User: An arginine on one strand of the target lies against both a tryptophan and an aspartate of my nanobody. What surrounds it? The target is an ArsR/SmtB family metalloregulator transcription factor.

Target sequence: MSTNAALDAAATAIANPTRRQLIEHLATGPTSVSTLAELLEVTLPAVLKQLGILERAGIVARHKTGRVVTVALVPGSLAPLQEWALQSHLFWTGHLDRFAAHVSPTRPETGPK

Starting nanobody: QVQLQESGGGLVQAGGSLRLSCTVSGRTDNIDGMGWFRQAAGKGREFVAAMSWDDGSTYHTDSVKGRFTISKDSAKNTMYLQMNSLKPEDTAVYYCAHSWIDDGLGDEEMYINWGQGTQVTVSS

Computed backbone of the complex, before any changes:
């Protein structure tokens, strides 16, 4: 999956409250489909629909141990979104420093740590 | 994700037989249940048959019980629907579908991926 496609997939995955709740629960560990439905107080088909969206985005994976089907987060799957957000923050921090120098031309007394 | 492709549909006379195939590709380790559904012109989609992928347990709707047999070939990642003693009322587009879990397989809402469908026409 390309870098832009991975970013789009991650952003799409979190653009829904139910999917964010699913991700938050799965961050604590692998969880069965039925437990996730119970935790979110929705029907089994409803949670399967949201899990399908997350799976297509590469955010979750299904695992089966014996008769138990569990869902787990795919490690690193949200990293493209994290990296994009961090780069955007660093970009705006740089612009805010230039704005601060333009409005208040006093040099900082000490260099950054 | 799992990708599904149906084949084997066609025109057949009443009393005849057809075998439908559903070839599974992609992440085939994500399969726990597989099913066949059908939709006649102007009607809703209805359950035909399903199987649990691991243990091979099968389920059939009453109207096809004894006439249709669902099976699989794990080496080819293919599910089959053998349809015998076909009747004009079996005329429909037949779809295969897959589910992450092997519970509630008669309920179309339990299925997350669907094939494009194959037409079966049974002439009287």
């Amino acid at each position: 999956m390309s870098t832009n496609a991975a970013l789009d997939a991650a952003a799409t995955a979190i653009a829904n409250p139910t999917r964010r709740q699913l991700i938050e629960h799965l961050a604590t560990g692998p969880t069965s489909v039925s437990t996730l439905a119970e935790l979110l107080e929705v029907t089994l088909p409803a949670v399967l629909k949201q899990l399908g969206i997350l799976e297509r985005a590469g955010i979750v994976a299904r695992h089966k141990t014996g008769r138990v089907v569990t869902v787990a987060l795919v490690p690193g799957s949200l990293a493209p979104l994290q990296e994009w957000a961090l780069q955007s923050h660093l970009f705006w921090t740089g612009h805010l420093d230039r704005f601060a120098a333009h409005v208040s031309p006093t040099r900082p007394e000490t260099g950054p740590k | 994700q799992v990708q599904l492709q149906e084949s084997g549909g066609g025109l057949v006379q009443a009393g005849g037989s057809l075998r439908l195939s559903c070839t599974v590709s992609g992440r085939t380790d994500n399969i726990d249940g597989m099913g066949w559904f059908r939709q006649a012109a102007g009607k809703g989609r209805e359950f035909v048959a399903a199987m649990s992928w691991d243990d091979g347990s099968t389920y059939h709707t009453d109207s096809v019980k004894g006439r249709f047999t669902i099976s699989k070939d794990s080496a080819k990642n293919t599910m089959y629907l053998q349809m015998n003693s076909l009747k004009p009322e079996d005329t429909a587009v037949y779809y295969c579908a897959h589910s992450w879990i092997d519970d509630g397989l008669g309920d179309e809402e339990m299925y997350i991926n669907w094939g494009q469908g194959t037409q079966v026409t049974v002439s009287s």

Expert: That is R62, numbering each chain sequentially rather than by an antibody scheme. With the target's K64 it forms a basic patch facing the nanobody's CDR1 and CDR2. Beside it, CDR3 covers a largely hydrophobic surface that includes the target's L44, P45, L48, L51, V69 and V71. All structures and effects here are model predictions, with no binding measurements behind them.

User: What does N30K do in the nanobody's CDR1?

Expert: N30 only grazes the target's R62. With lysine, predicted affinity is lower. The variant has no reliable pose, but a positive charge beside an arginine is a plausible cause.

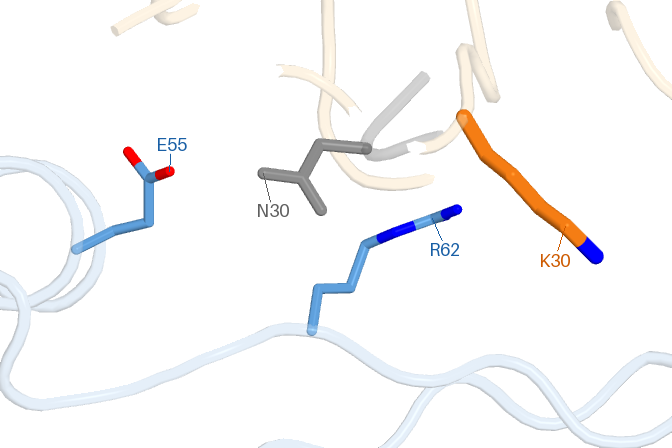
N30K, overlaid on the parent's pose near E55 and R62, with the old side chain gray, the new one orange and target residues blue. Only one of the repeated predictions is pictured each time, with dashes for its possible hydrogen bonds; the discussion ignores those that don't recur across predictions.

User: And D29N, next door?

Expert: D29 has no lasting contact with the target, and the swap leaves predicted affinity about the same. The variant's pose is uncertain, so I can only infer that this charge adds little here. The starting design remains the parent, the best so far, on which each variant is built.

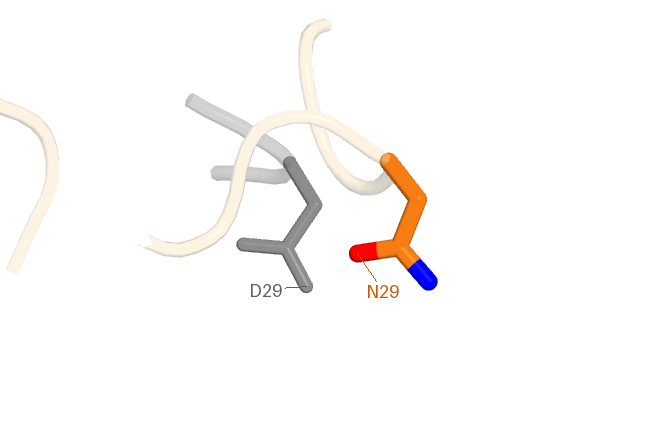
D29N, with no target residue near enough to draw.

User: How about E109W in CDR3?

Expert: E109 rests against the target's P45. Tryptophan is predicted to weaken binding. No dependable pose emerges; aromatic rings often stack well on proline, but this one may be too bulky for the spot.

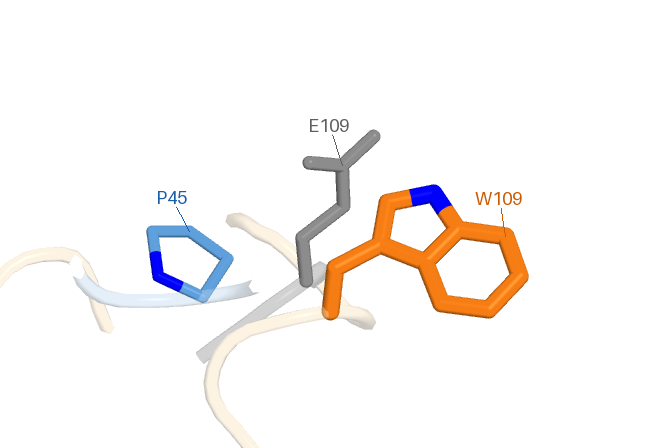
E109W beside the target's P45.

User: What happens with W100M?

Expert: W100, in CDR3, lies against the target's L51, E55, R62 and V71. Predicted affinity drops with methionine. The model cannot place this variant with confidence. Probably a slim, flexible chain cannot replace a broad ring that covers both hydrophobic residues and the stems of charged ones.

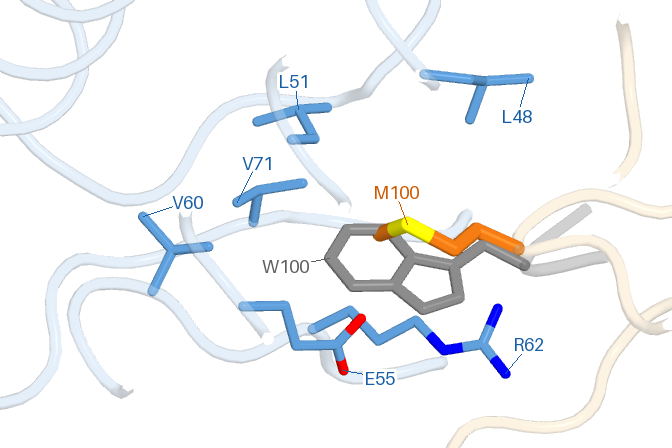
W100M among the target's L48, L51, E55, V60, R62 and V71.

User: What about D54G in CDR2?

Expert: D54 forms a salt bridge with the target's K64. Predicted binding is essentially unchanged. Glycine makes no steady contact, so the bridge appears dispensable, perhaps because the nanobody's D32 also pairs with that lysine.

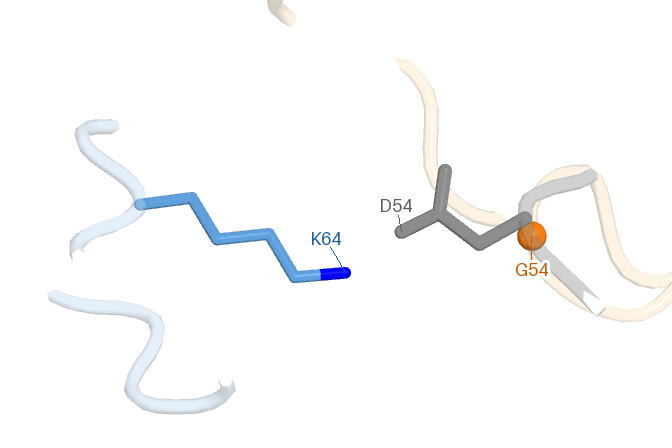
D54G near the target's K64.

User: How does I101Q fare?

Expert: I101 in CDR3 nestles against the target's L44, L48 and V69. The swap is predicted to weaken binding. The resulting pose is unreliable, though a polar amide would likely find few hydrogen-bond partners among these hydrocarbon side chains.

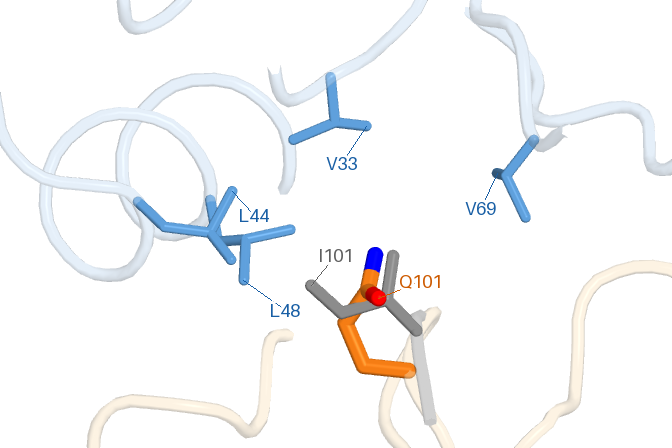
I101Q with the target's V33, L44, L48 and V69.

User: And W100Y?

Expert: This replaces the same tryptophan that spans the target's L51, E55, R62 and V71. Predicted affinity is lower with tyrosine, and the pose is unresolved. Taken with methionine, this suggests that neither hydrophobicity nor an aromatic ring is enough, and that the indole's size and shape matter.

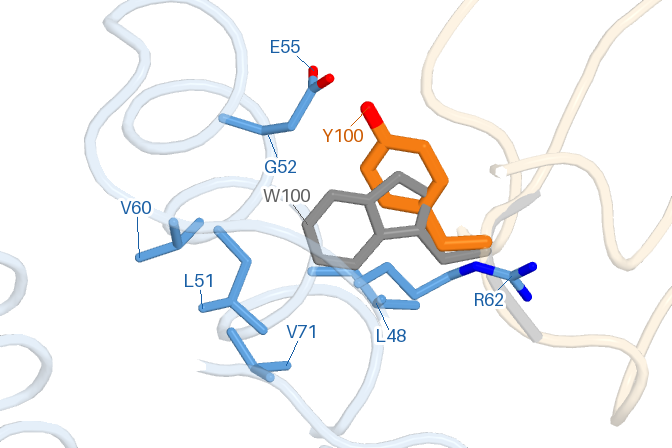
W100Y, overlaid on the parent's pose, near the target's L51, E55, R62 and V71.

User: What does I31V do in CDR1?

Expert: I31 just brushes the target's R62. Valine is predicted to strengthen binding. It brushes R62 in much the same way, so the contacts offer no explanation; the smaller side chain may let the loop settle differently. This variant becomes the parent.

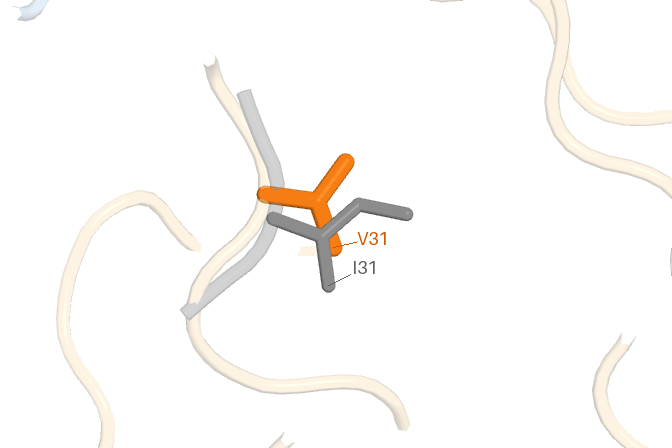
I31V, with no target residue within drawing range.

User: What about N113V in CDR3?

Expert: N113 hydrogen-bonds to the target's R56. With valine, predicted affinity holds about level. Valine has no persistent contact, while the nanobody's W100 gains a hydrogen bond to the target's E55. The new bond may offset the lost one, or neither may count for much. The parent keeps N113.

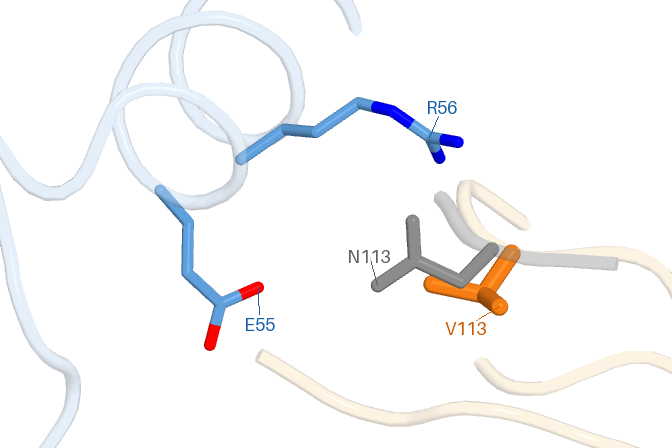
N113V near the target's E55 and R56.

User: What is the effect of D32Y?

Expert: D32, in CDR1, forms salt bridges with the target's R62 and K64 and also leans on K64. Tyrosine lowers predicted affinity. There is no trustworthy pose to inspect, but the swap removes the charge and adds bulk, and either could be responsible.

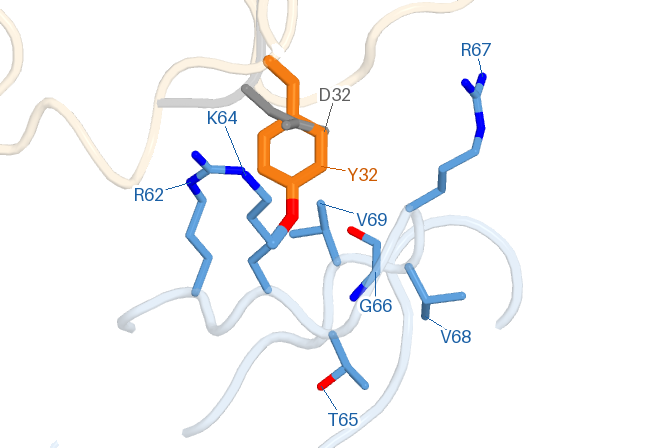
D32Y beside the target's R62, K64 and the following residues through V69.

User: And D32E?

Expert: The aspartate that bridges the target's R62 and K64 now gives way to a longer acid. This too is predicted to weaken binding. The pose is uncertain, yet charge alone evidently does not suffice. The extra methylene may carry the carboxylate past the point where it meets both partners.

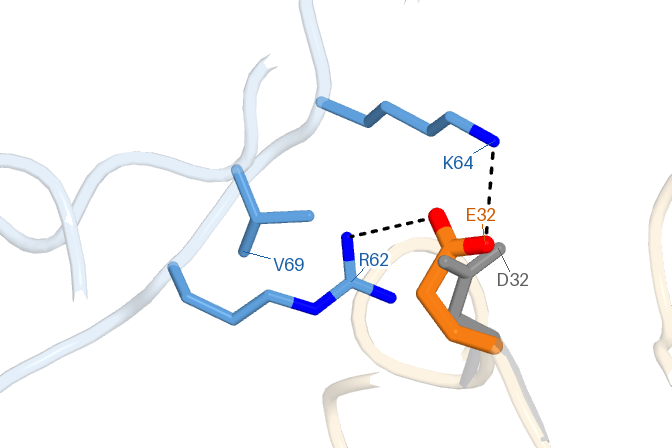
D32E with the target's R62, K64 and V69.

User: How does D29R turn out?

Expert: In the current parent, D29 makes a backbone hydrogen bond with the target's R62. Predicted affinity is far lower with arginine, and no convincing pose appears. Since neutral asparagine made little difference in the earlier parent, the likely trouble is a long, positive side chain near the basic patch, more than the loss of the acid.

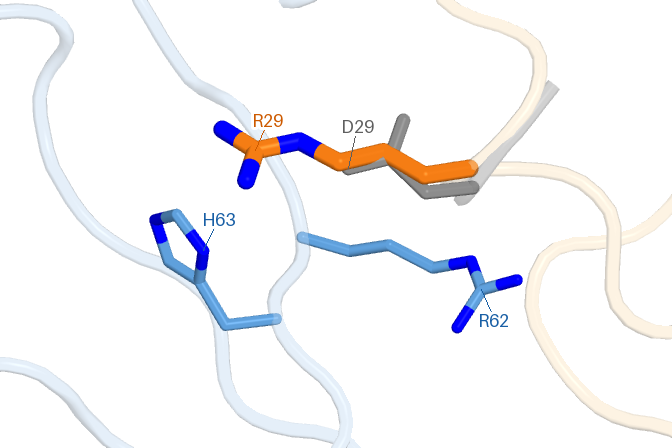
D29R near the target's R62 and H63.

User: What about D32N?

Expert: D32 is the acid paired with the target's R62 and K64, and asparagine is nearly the same shape without the charge. Predicted affinity falls, again without a settled pose. Together, the tyrosine, glutamate and asparagine variants suggest that this position needs both a negative charge and a short reach.

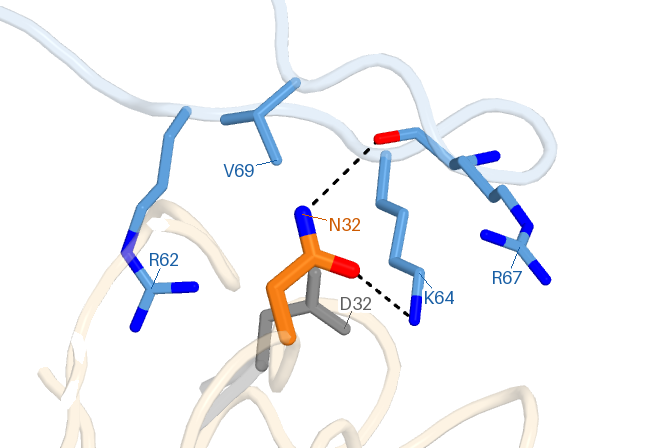
D32N with the target's R62, K64, R67 and V69.

User: What does R27Y do in CDR1?

Expert: R27 makes only glancing contact with the target's E55 and A61. The swap is predicted to strengthen binding. Tyrosine hydrogen-bonds to E55 and lies against both E55 and R62. Elsewhere, the nanobody's D29 loses its backbone bond to R62, and its I101 loses contact with the target's L44. The ring's fit probably outweighs those losses, and removing a positive charge near R62 may help. The new parent is R27Y/I31V.

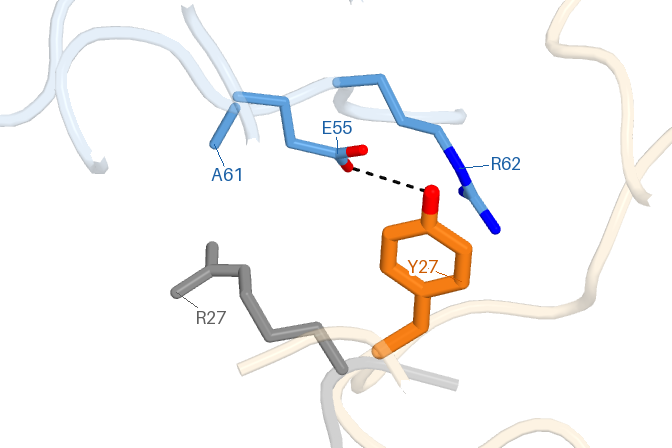
R27Y beside the target's E55, A61 and R62.

User: And V31T?

Expert: V31 now makes a backbone hydrogen bond with the target's K64. With threonine, predicted affinity is lower. Position 31 no longer holds a steady contact, the nanobody's Y27 comes off the target's R62, and its N113 loses a hydrogen bond to the target's E55. Threonine resembles valine in shape, so its hydroxyl may unsettle the loop. Of the residues tried here, the small nonpolar one seems to fit best.

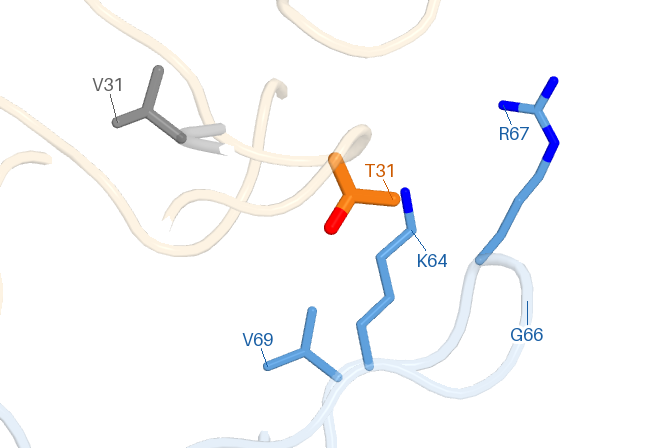
V31T, with the parent overlaid on the new pose, near the target's K64, G66, R67 and V69.

User: What happens with D102Q in CDR3?

Expert: D102 is only fleetingly in touch with the target's R67. Predicted affinity is much higher with glutamine. The new residue merely skims the target's K64, so direct contacts do not account for the gain, and simple charge matching would have favored the acid. An effect on the shape of CDR3 is possible. The swap joins the parent.

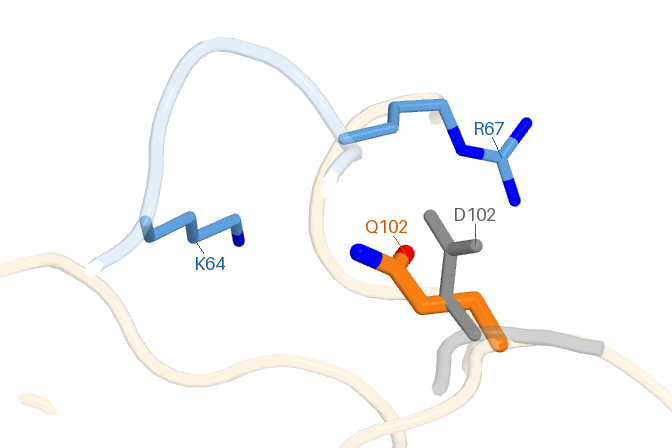
D102Q near the target's K64 and R67.

User: How about Q102Y?

Expert: Q102 has just that light contact with the target's K64. Tyrosine is predicted to weaken binding sharply. It hydrogen-bonds to K64 and presses against K64 and R67, and the nanobody's Q1 gains contact with the target's R56. But in CDR1, Y27 loses its hydrogen bond to E55, and D29 loses both its packing against K64 and its hydrogen bond to that residue's backbone. The ring may win local contacts at the cost of displacing CDR1, so glutamine stays.

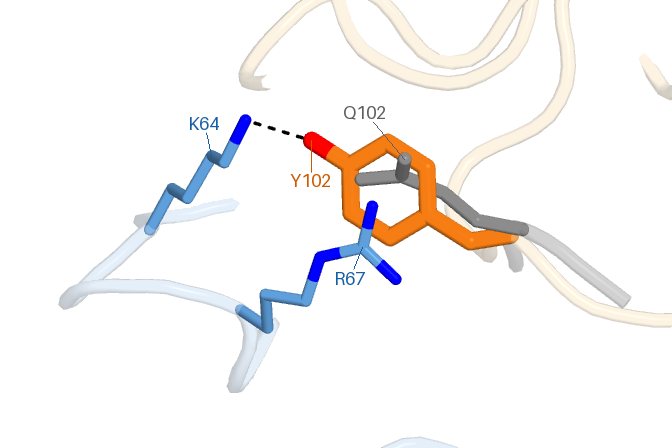
Q102Y beside the target's K64 and R67.

User: Which design comes out best overall?

Expert: R27Y/I31V/D102Q, whose predicted affinity is far higher than that of the starting nanobody. Its modelled interface is moderately confident.

Final nanobody: QVQLQESGGGLVQAGGSLRLSCTVSGYTDNVDGMGWFRQAAGKGREFVAAMSWDDGSTYHTDSVKGRFTISKDSAKNTMYLQMNSLKPEDTAVYYCAHSWIQDGLGDEEMYINWGQGTQVTVSS

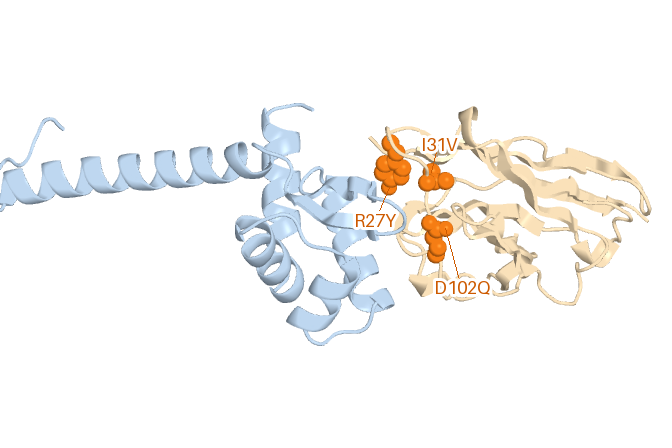
The final complex, with the target pale blue, the nanobody pale orange and the side chains that differ from the start as orange spheres.

User: So what does this target want from a binder?

Expert: The predictions favor hydrophobic coverage from CDR3 alongside a precise polar fit from CDR1. In CDR3, they favor tryptophan at 100, over the target's L51, E55, R62, V69 and V71, and a nonpolar residue at 101, where isoleucine meets V33 and L48 in the final model. The nanobody's M110 and I112 also cover L48, though neither was varied. Glutamine is preferred at 102, for reasons the contacts leave open.

In CDR1, they favor aspartate at 32 to pair with the target's R62 and K64, tyrosine at 27 against E55 and R62, and valine at 31. The nanobody's residues 29 to 31 add hydrogen bonds involving backbone atoms with R62 and K64. The side-chain bonds made by its D54 and N113 looked expendable in the parents where they were swapped.

The predictions argue against positive charge at 29 or 30, a smaller residue at 100, polar replacements at 31 or 101, changes to the length or charge of D32, and bulky aromatics at 102 or 109. They also disfavor added contacts that come at the expense of CDR1's hold on the target's E55, R62 and K64.